# Antibody recognition of a bacterial thiamine-binding domain protein

The target was a bacterial protein containing a thiamine-binding protein domain, and the sequence shown may be only part of it. The site comprised two helical stretches and their neighbouring loops.

Target: MPIFDISVSPLGTGSTSVSRYVRAAFEVIKKSGLKYTLSPMGTCLQGDWDKIFATIKQIHDTLADMGCGRLVTSIRIDDRRDKEQPMQAKVERVLGQK

Starting antibody Fv: VH: QVQLQESGPGLVAPSQSLSITCTVSGFPLDDHFVNWVRQPPGKGLEWLGMILFEDLTSYNSALKSRLSISKDNSKSQVFLKMNSLHTDDTARYYCARLHRGSFKYWGQGTTLTVSS VL: DIVLTQSPASLSASVGETVTITCRASGNLNGVLAWYQQKQGKSPQLLVYYASKLADGVPSRFSGSGSGTQYSLKINSLQPEDFGSYYCQHEYAGISTFGGGTKLEIK

Co-folded model of the target and the binder:
């Protein structure tokens, strides 16, 4: 299963980023059912390739609907196929407690 | 094909509560914002609020204390509740889907009359 | 909160004329402004989004322009079916507001 590190940045909205954009992106990730880890700089996702890209697109579509006319997304992918990925699942209990 | 359709009581007495339903089809309700907009007779459009998720809502600040928007994704329905009705709340009520900062899709609207 | 002020409030014009309706904002809209046409007894119809992009099926005689706090809708070669009311609208982070409207009457 690939690991994605993503950061979605609204551009042209001014310096006062609203918590509503951040909250909307987070709710899209939660509804995806993907394993995720939040950090101050972005979100780490692990799961199916098609599901992760569909989730990223849904974040873009959702924020665009909310009037964000320009988004820049950075994506880093660790696609390791030669052996089992390191255990990142230890964090999932903290992230699943809501 | 995207469709939205409003249904409501038509006539309500002052001080009572309004409940209007927006039934949608042609899109997944949990992926799109549904907004409520009203128009008093002969007057302009007034935005009331919106919902995407149960905990992601916004309301017109002047009306916020009287408004509640909720939804049922399994029934493809969005609900507008307004308490403490006045005759000034007489209007045509629309639901509309937000898309790229604008409302491309509208219902036909339902008329509410608040009268004794 | 953003306030949108439309002018004129009403306008009469003849078929074939060119008219311009303006929308002034109390703050920078960053190009997120839409225009709607509403014919009497009908739902509003989207004409323009993102200030200048024509919605699908809208005749090319309609055009939007502007930036910052000043926006305009222009109708070239006015047709009888263009009679009705026009509204500007802004949306930011799930909050929307409408201008007060402009009533266009065809002579």
């Amino acid at each position: 299963m690939p690991i994605f590190d993503i950061s979605v940045s609204p551009l042209g909205t001014g310096s006062t980023s609203v918590s509503r954009y951040v909250r909307a992106a987070f709710e899209v990730i939660k509804k995806s059912g993907l394993k995720y880890t939040l950090s101050p700089m972005g979100t780490c996702l692990q799961g199916d390739w098609d599901k992760i890209f569909a989730t990223i697109k849904q974040i873009h579509d959702t924020l665009a609907d909310m009037g964000c006319g320009r988004l820049v997304t950075s994506i880093r992918i660790d696609d390791r196929r030669d052996k089992e990925q390191p255990m990142q699942a230890k964090v999932e209990r903290v992230l699943g407690q809501k | 094909q995207v469709q939205l359709q409003e249904s409501g009581p038509g006539l309500v007495a002052p001080s009572q509560s309004l409940s209007i339903t927006c039934t949608v089809s042609g899109f997944p309700l949990d992926d799109h914002f549904v907004n409520w907009v009203r128009q008093p007779p002969g007057k302009g459009l007034e935005w009331l609020g919106m919902i995407l998720f149960e905990d992601l809502t916004s309301y017109n600040s002047a009306l916020k204390s009287r408004l509640s928007i909720s939804k049922d994704n399994s029934k493809s329905q969005v609900f507008l509740k307004m308490n403490s009705l006045h005759t000034d709340d007489t209007a045509r009520y629309y639901c509309a889907r937000l898309h790229r900062g604008s409302f491309k899709y509208w219902g036909q609207g339902t008329t509410l009359t608040v009268s004794s | 909160d953003i306030v949108l002020t439309q002018s004129p409030a009403s306008l009469s014009a003849s078929v074939g004329e060119t008219v311009t309706i303006t929308c002034r904002a109390s703050g920078n809209l960053n190009g997120v402004l839409a225009w709607y046409q509403q014919k009497q007894g009908k739902s509003p119809q989207l004409l323009v989004y993102y200030a200048s992009k024509l919605a699908d099926g809208v005749p090319s005689r309609f055009s939007g322009s502007g930036s910052g706090t000043q926006y305009s809708l222009k109708i070239n070669s006015l047709q009888p079916e263009d009679f009705g009311s026009y509204y500007c609208q802004h949306e930011y982070a799930g909050i929307s507001t409408f201008g007060g409207g402009t009533k266009l009457e065809i002579k």

All structures and binding changes here were computed, not observed. Numbering runs sequentially along each chain; antibody residues are marked VH or VL, and unmarked residues are the target's.

One helical stretch ran from Arg20 to Lys31, and the other presented Thr62, Asp65 and Met66, followed by a loop at Gly67. Each candidate was compared with the reference, the best design up to that point.

## 1. VL Gly94Trp

VL Gly94Trp was predicted to lower affinity sharply. The glycine, in CDR-L3, had only grazed Met66, and with tryptophan no reliable complex emerged. The large indole probably lacked room there. The swap was dropped.

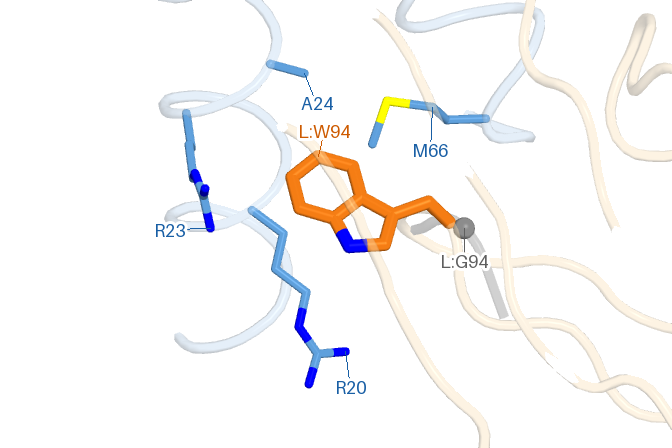
VL Gly94Trp near Arg20, Arg23, Ala24 and Met66, with the old side chain gray, the new one orange and target residues blue. The close-ups each come from a single predicted structure, whose polar contacts are dashed; the text follows the consensus of the predictions, so the two can differ.

## 2. VH Asp55Glu and VH Arg100Lys

Predicted binding improved with VH Asp55Glu and VH Arg100Lys. In CDR-H2, VH Glu55 remained near the like-charged Glu27 and, in this model, lacked the aspartate's backbone hydrogen bond to Arg23. In CDR-H3, VH Lys100 kept the arginine's backbone bond to Asp65. These contacts did not explain the gain, and neither swap could be credited alone. Both entered the reference.

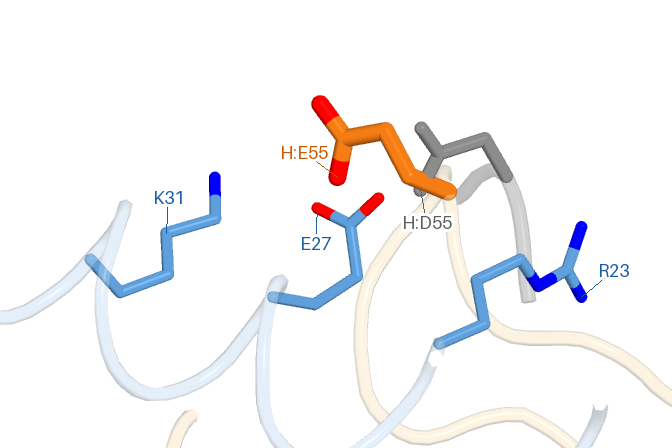
VH Asp55Glu with Arg23, Glu27 and Lys31.

## 3. VH Phe33Tyr

VH Phe33Tyr was a large computed regression from the reference. The CDR-H1 phenylalanine had rested against Thr62, Asp65 and Met66, whereas tyrosine gave no dependable pose. The added hydroxyl may have been crowded or buried without a partner. Phenylalanine stayed.

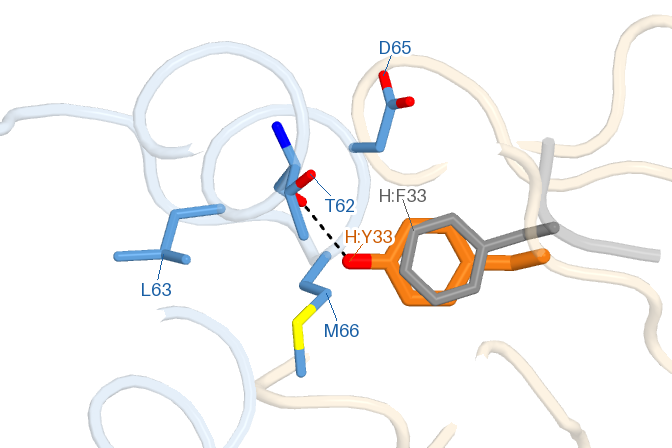
VH Phe33Tyr with Thr62, Leu63, Asp65 and Met66.

## 4. VL Gly94Phe

VL Gly94Phe seemed, in the model, to hurt binding severely. In the current reference, the glycine and Met66 were hydrogen-bonded backbone to backbone, an approach probably too close to admit a ring. The candidate could not be placed with confidence and was discarded.

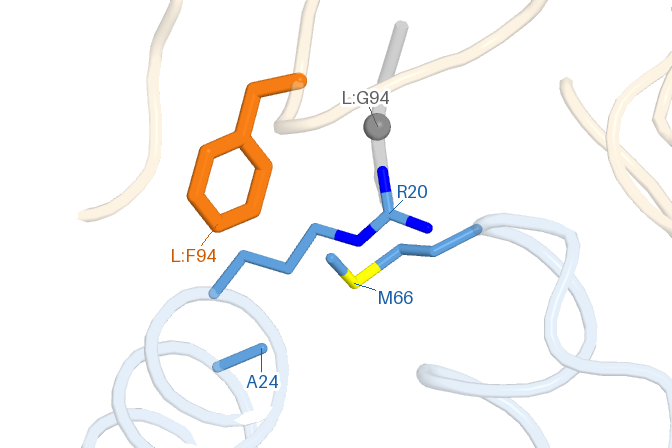
VL Gly94Phe with Arg20, Ala24 and Met66.

## 5. VL Tyr92Ala

VL Tyr92Ala was predicted to enhance affinity. The CDR-L3 tyrosine had lain against Thr13 and Ser17 and hydrogen-bonded to the Gly14 backbone; alanine merely brushed Tyr21, Met66 and Gly67. Lost contacts could not explain a gain, though removing the ring may have let the loop settle more comfortably. The swap was carried forward.

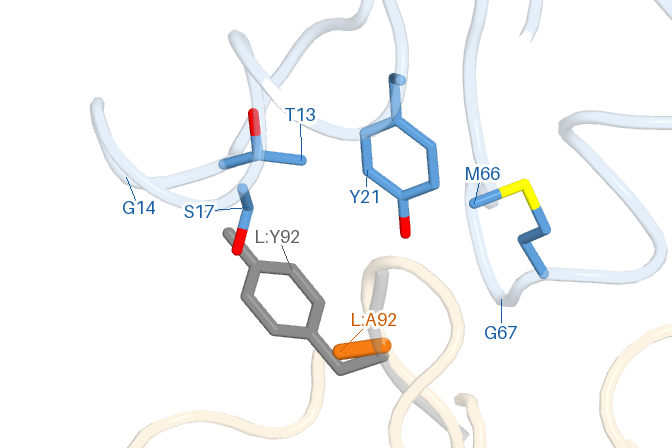
VL Tyr92Ala with Thr13, Gly14, Ser17, Tyr21, Met66 and Gly67.

## 6. VH Phe53Gln and VH His99Lys

Modelled binding held with VH Phe53Gln and VH His99Lys. The CDR-H2 phenylalanine had covered Glu27, Val28 and Lys31, while glutamine retained only Glu27. In CDR-H3, lysine packed against Asp65, which histidine had scarcely reached, and VH Asp31 gained a salt bridge to Lys31. Losses and gains may have cancelled. Neither swap was kept.

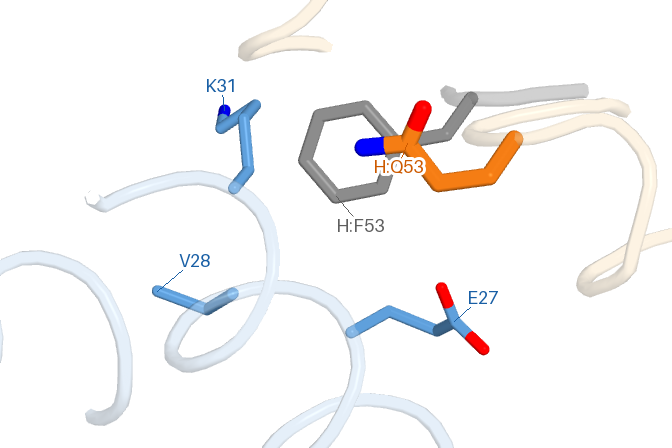
VH Phe53Gln with Glu27, Val28 and Lys31.

## 7. VH Gly101Arg

VH Gly101Arg fell far below the reference in predicted binding. This CDR-H3 glycine had shared a main-chain hydrogen bond with Asp65, and arginine left the pose unresolved. Despite the acidic neighbour, so long a side chain probably did not fit. Glycine remained.

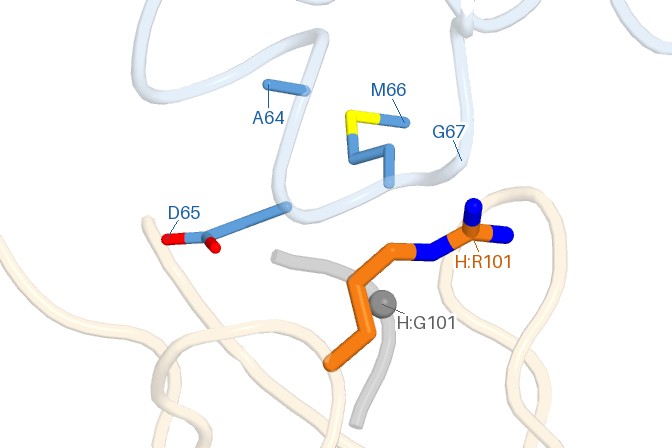
VH Gly101Arg with Ala64, Asp65, Met66 and Gly67.

## 8. VH Lys100Asn and VL Gly94Arg

Together, VH Lys100Asn and VL Gly94Arg appeared to hurt computed binding badly. The original residues had made backbone bonds to Asp65 and Met66, respectively; the candidate yielded no trustworthy complex. Earlier results made bulk at VL 94 the likelier cause, but the asparagine's effect could not be separated. Both were dropped.

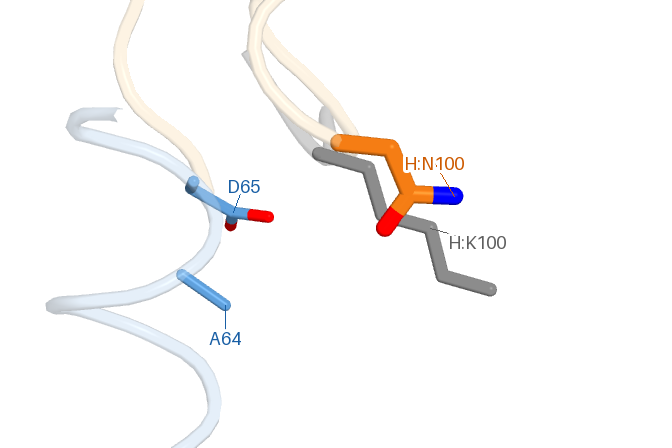
VH Lys100Asn with Ala64 and Asp65, the variant laid onto the earlier design's pose.

## 9. VH His99Tyr

VH His99Tyr was predicted to preserve affinity. Like histidine, tyrosine only skimmed Asp65, suggesting a peripheral, tolerant position. VH Phe33 lost its contact with Asp65 at no evident cost. The reference stood.

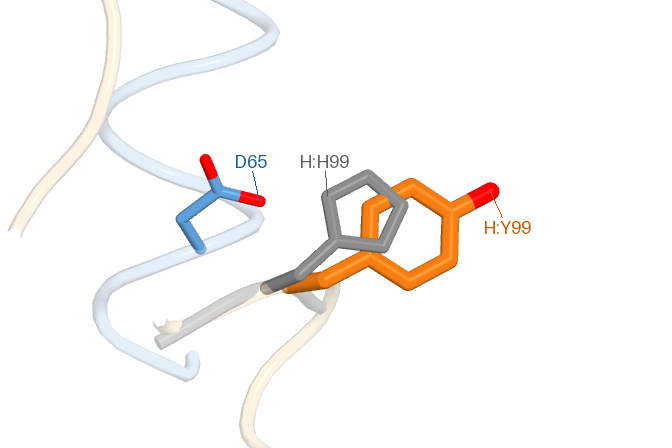
VH His99Tyr with Asp65.

## 10. VH Leu98Lys

Computed binding improved with VH Leu98Lys. The CDR-H3 leucine had simply packed against Asp65; lysine did so too and added a hydrogen bond to its backbone. A flexible, positively charged donor plausibly suited this acidic spot.

Nearby, VH Phe33 lost its packing and VH Lys100 its backbone bond with Asp65. The VH Gly101 backbone still bonded to Asp65, though no longer to its main chain. The candidate became the reference.

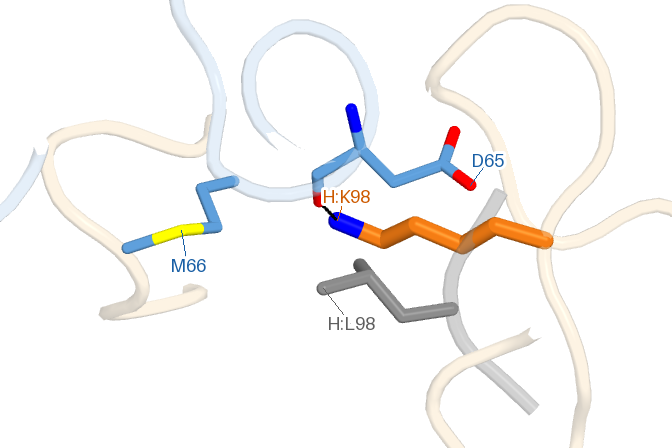
VH Leu98Lys with Asp65 and Met66.

## 11. VH Glu55Asp and VH Lys98Leu

The paired reversions VH Glu55Asp and VH Lys98Leu were a predicted step back from the reference. Aspartate lost the packing against Glu27 and the backbone bond to Arg23, both of which glutamate made in this reference. Leucine gave up the bond to the Asp65 backbone, and VH Gly101 also lost its bond to Asp65.

Contacts gained by VH Asp30, VH Phe33 and VH Lys100 apparently did not compensate. Losing the lysine was a plausible but unisolated cause. Neither reversion was kept.

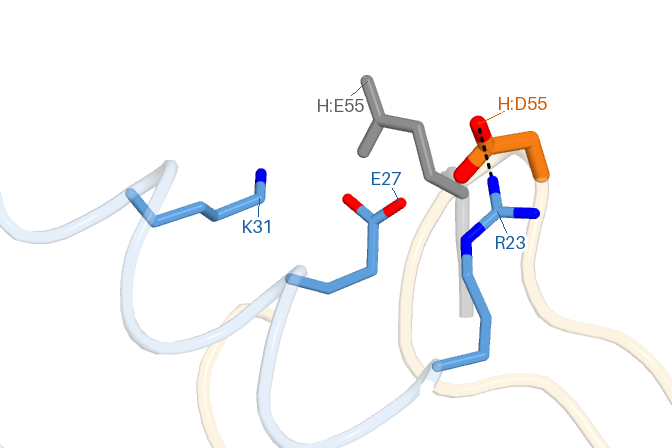
VH Glu55Asp with Arg23, Glu27 and Lys31.

## 12. VL Val32Leu

VL Val32Leu looked binding-neutral in the model. The longer CDR-L1 side chain shifted its contact from Gly67 to Gly69. VL Asn30 lost its bond to the Gly12 backbone, while VH Glu55 gained a salt bridge to Lys31. Either aliphatic residue seemed to suit this loop, and valine stayed.

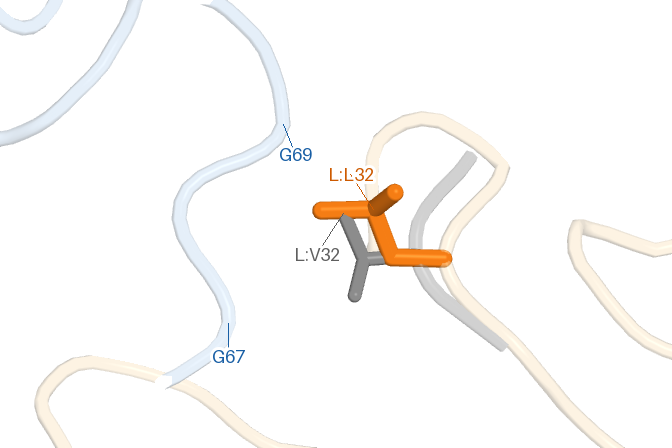
VL Val32Leu with Gly67 and Gly69.

## 13. VH Leu56Met

VH Leu56Met was predicted to lower affinity. The CDR-H2 leucine had sat against Ala24, and methionine also reached Arg20 and Met66. VH Asp31 gained a salt bridge to Lys31, and VH Phe33 regained Asp65. The added contacts did not account for the decline; perhaps branched leucine fitted better than a more flexible chain. It was retained.

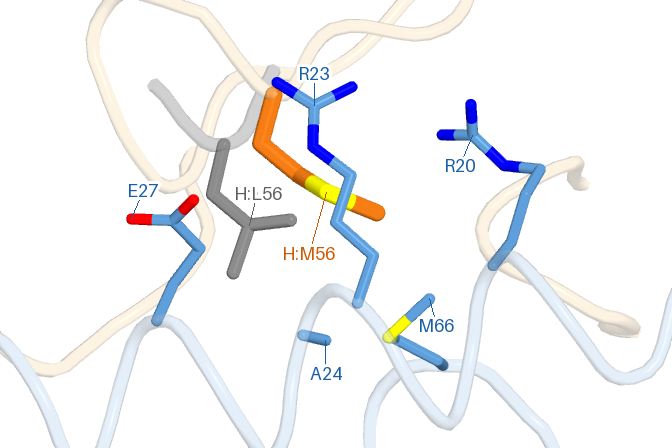
VH Leu56Met with Arg20, Arg23, Ala24, Glu27 and Met66.

## 14. VH Gly101Ala

Predicted binding held with VH Gly101Ala. The backbone bond to Asp65 survived. VH Phe33 and VH Lys100 regained Asp65 and VH Leu52 met Thr62, while VL Val32 left Gly67. There appeared to be room for a methyl group, though not for arginine. The reference was unchanged.

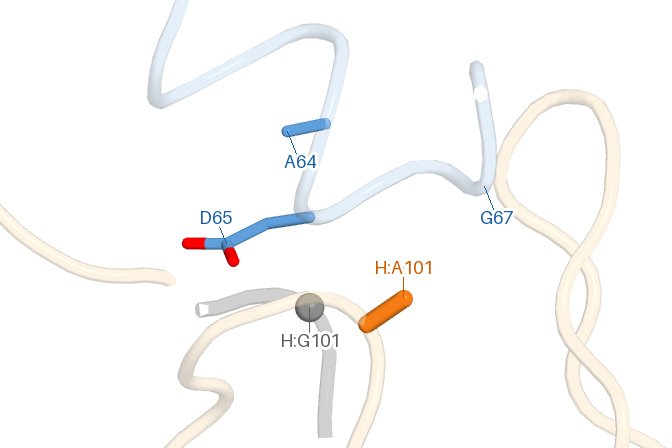
VH Gly101Ala with Ala64, Asp65 and Gly67.

## 15. VH Glu55Asp

VH Glu55Asp alone was computed to be about level with the reference. Aspartate lost the packing against Glu27 but stayed near its charge and kept the backbone bond to Arg23. This pointed to VH Lys98Leu as the likely source of candidate 11's decline. Glutamate stayed.

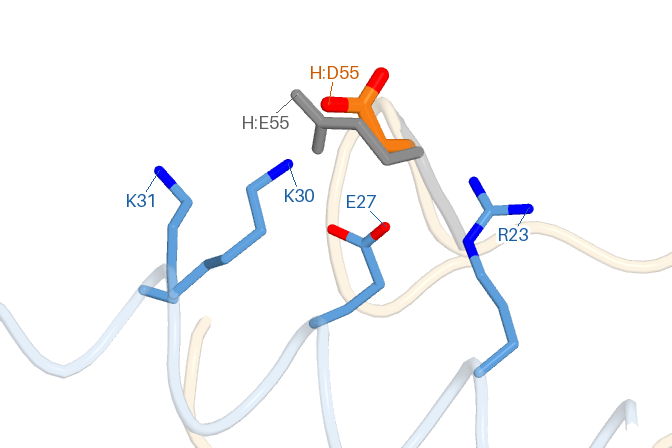
VH Glu55Asp with Arg23, Glu27, Lys30 and Lys31.

## 16. VH Glu55Asp and VL Gly31Asn

VH Glu55Asp with VL Gly31Asn seemed neutral for modelled binding. Aspartate again kept the Arg23 bond and gave up the Glu27 packing. Neither residue at VL 31, in CDR-L1, contacted the target consistently, which probably explained the tolerance there. Neither swap was adopted.

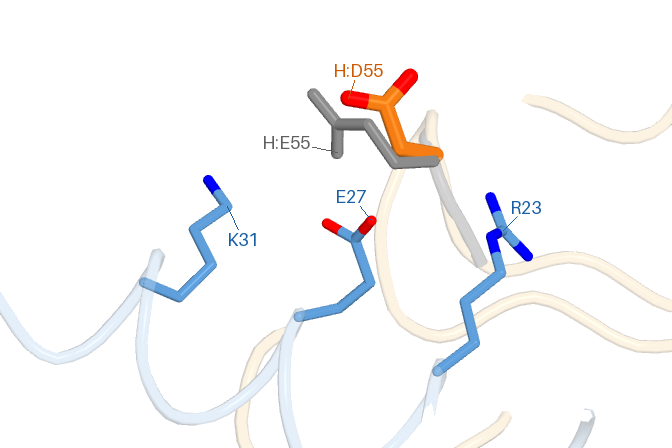
VH Glu55Asp with Arg23, Glu27 and Lys31.

## What the target favored

The best design was candidate 10, carrying VH Asp55Glu, VH Leu98Lys, VH Arg100Lys and VL Tyr92Ala. It was predicted to bind far better than the starting Fv, with a confidently modelled interface.

Final Fv: VH: QVQLQESGPGLVAPSQSLSITCTVSGFPLDDHFVNWVRQPPGKGLEWLGMILFEELTSYNSALKSRLSISKDNSKSQVFLKMNSLHTDDTARYYCARKHKGSFKYWGQGTTLTVSS VL: DIVLTQSPASLSASVGETVTITCRASGNLNGVLAWYQQKQGKSPQLLVYYASKLADGVPSRFSGSGSGTQYSLKINSLQPEDFGSYYCQHEAAGISTFGGGTKLEIK

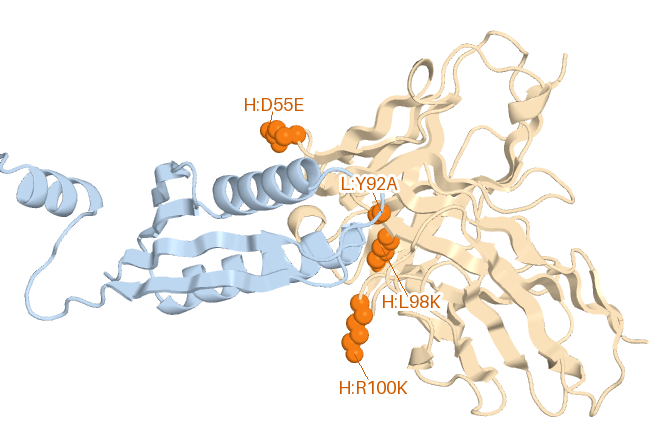
The final complex, with the target pale blue, the antibody pale orange and side chains that differ from the start as orange spheres.

The predicted interface centred on Asp65 and Met66. VH Lys98 and the VH Gly101 backbone engaged Asp65, the backbones of VL Ala93 and VL Gly94 bonded to Met66, and VH Phe33 covered Thr62 and Met66. On the other helix, VH Phe53 lay across Glu27, Val28 and Lys31, and VH Leu56 met Ala24.

The predictions favored lysine over leucine at VH 98, alanine over tyrosine at VL 92, glycine at VL 94, and glycine or alanine at VH 101. They also favored phenylalanine at VH 33 and leucine at VH 56. Either acid served at VH 55, and VH 99, VL 31 and VL 32 tolerated the swaps tried.

They argued against bulky side chains where the backbones approached closely, a hydroxyl on the VH 33 ring, and methionine at VH 56. Additional contacts alone were no reliable sign of better predicted binding.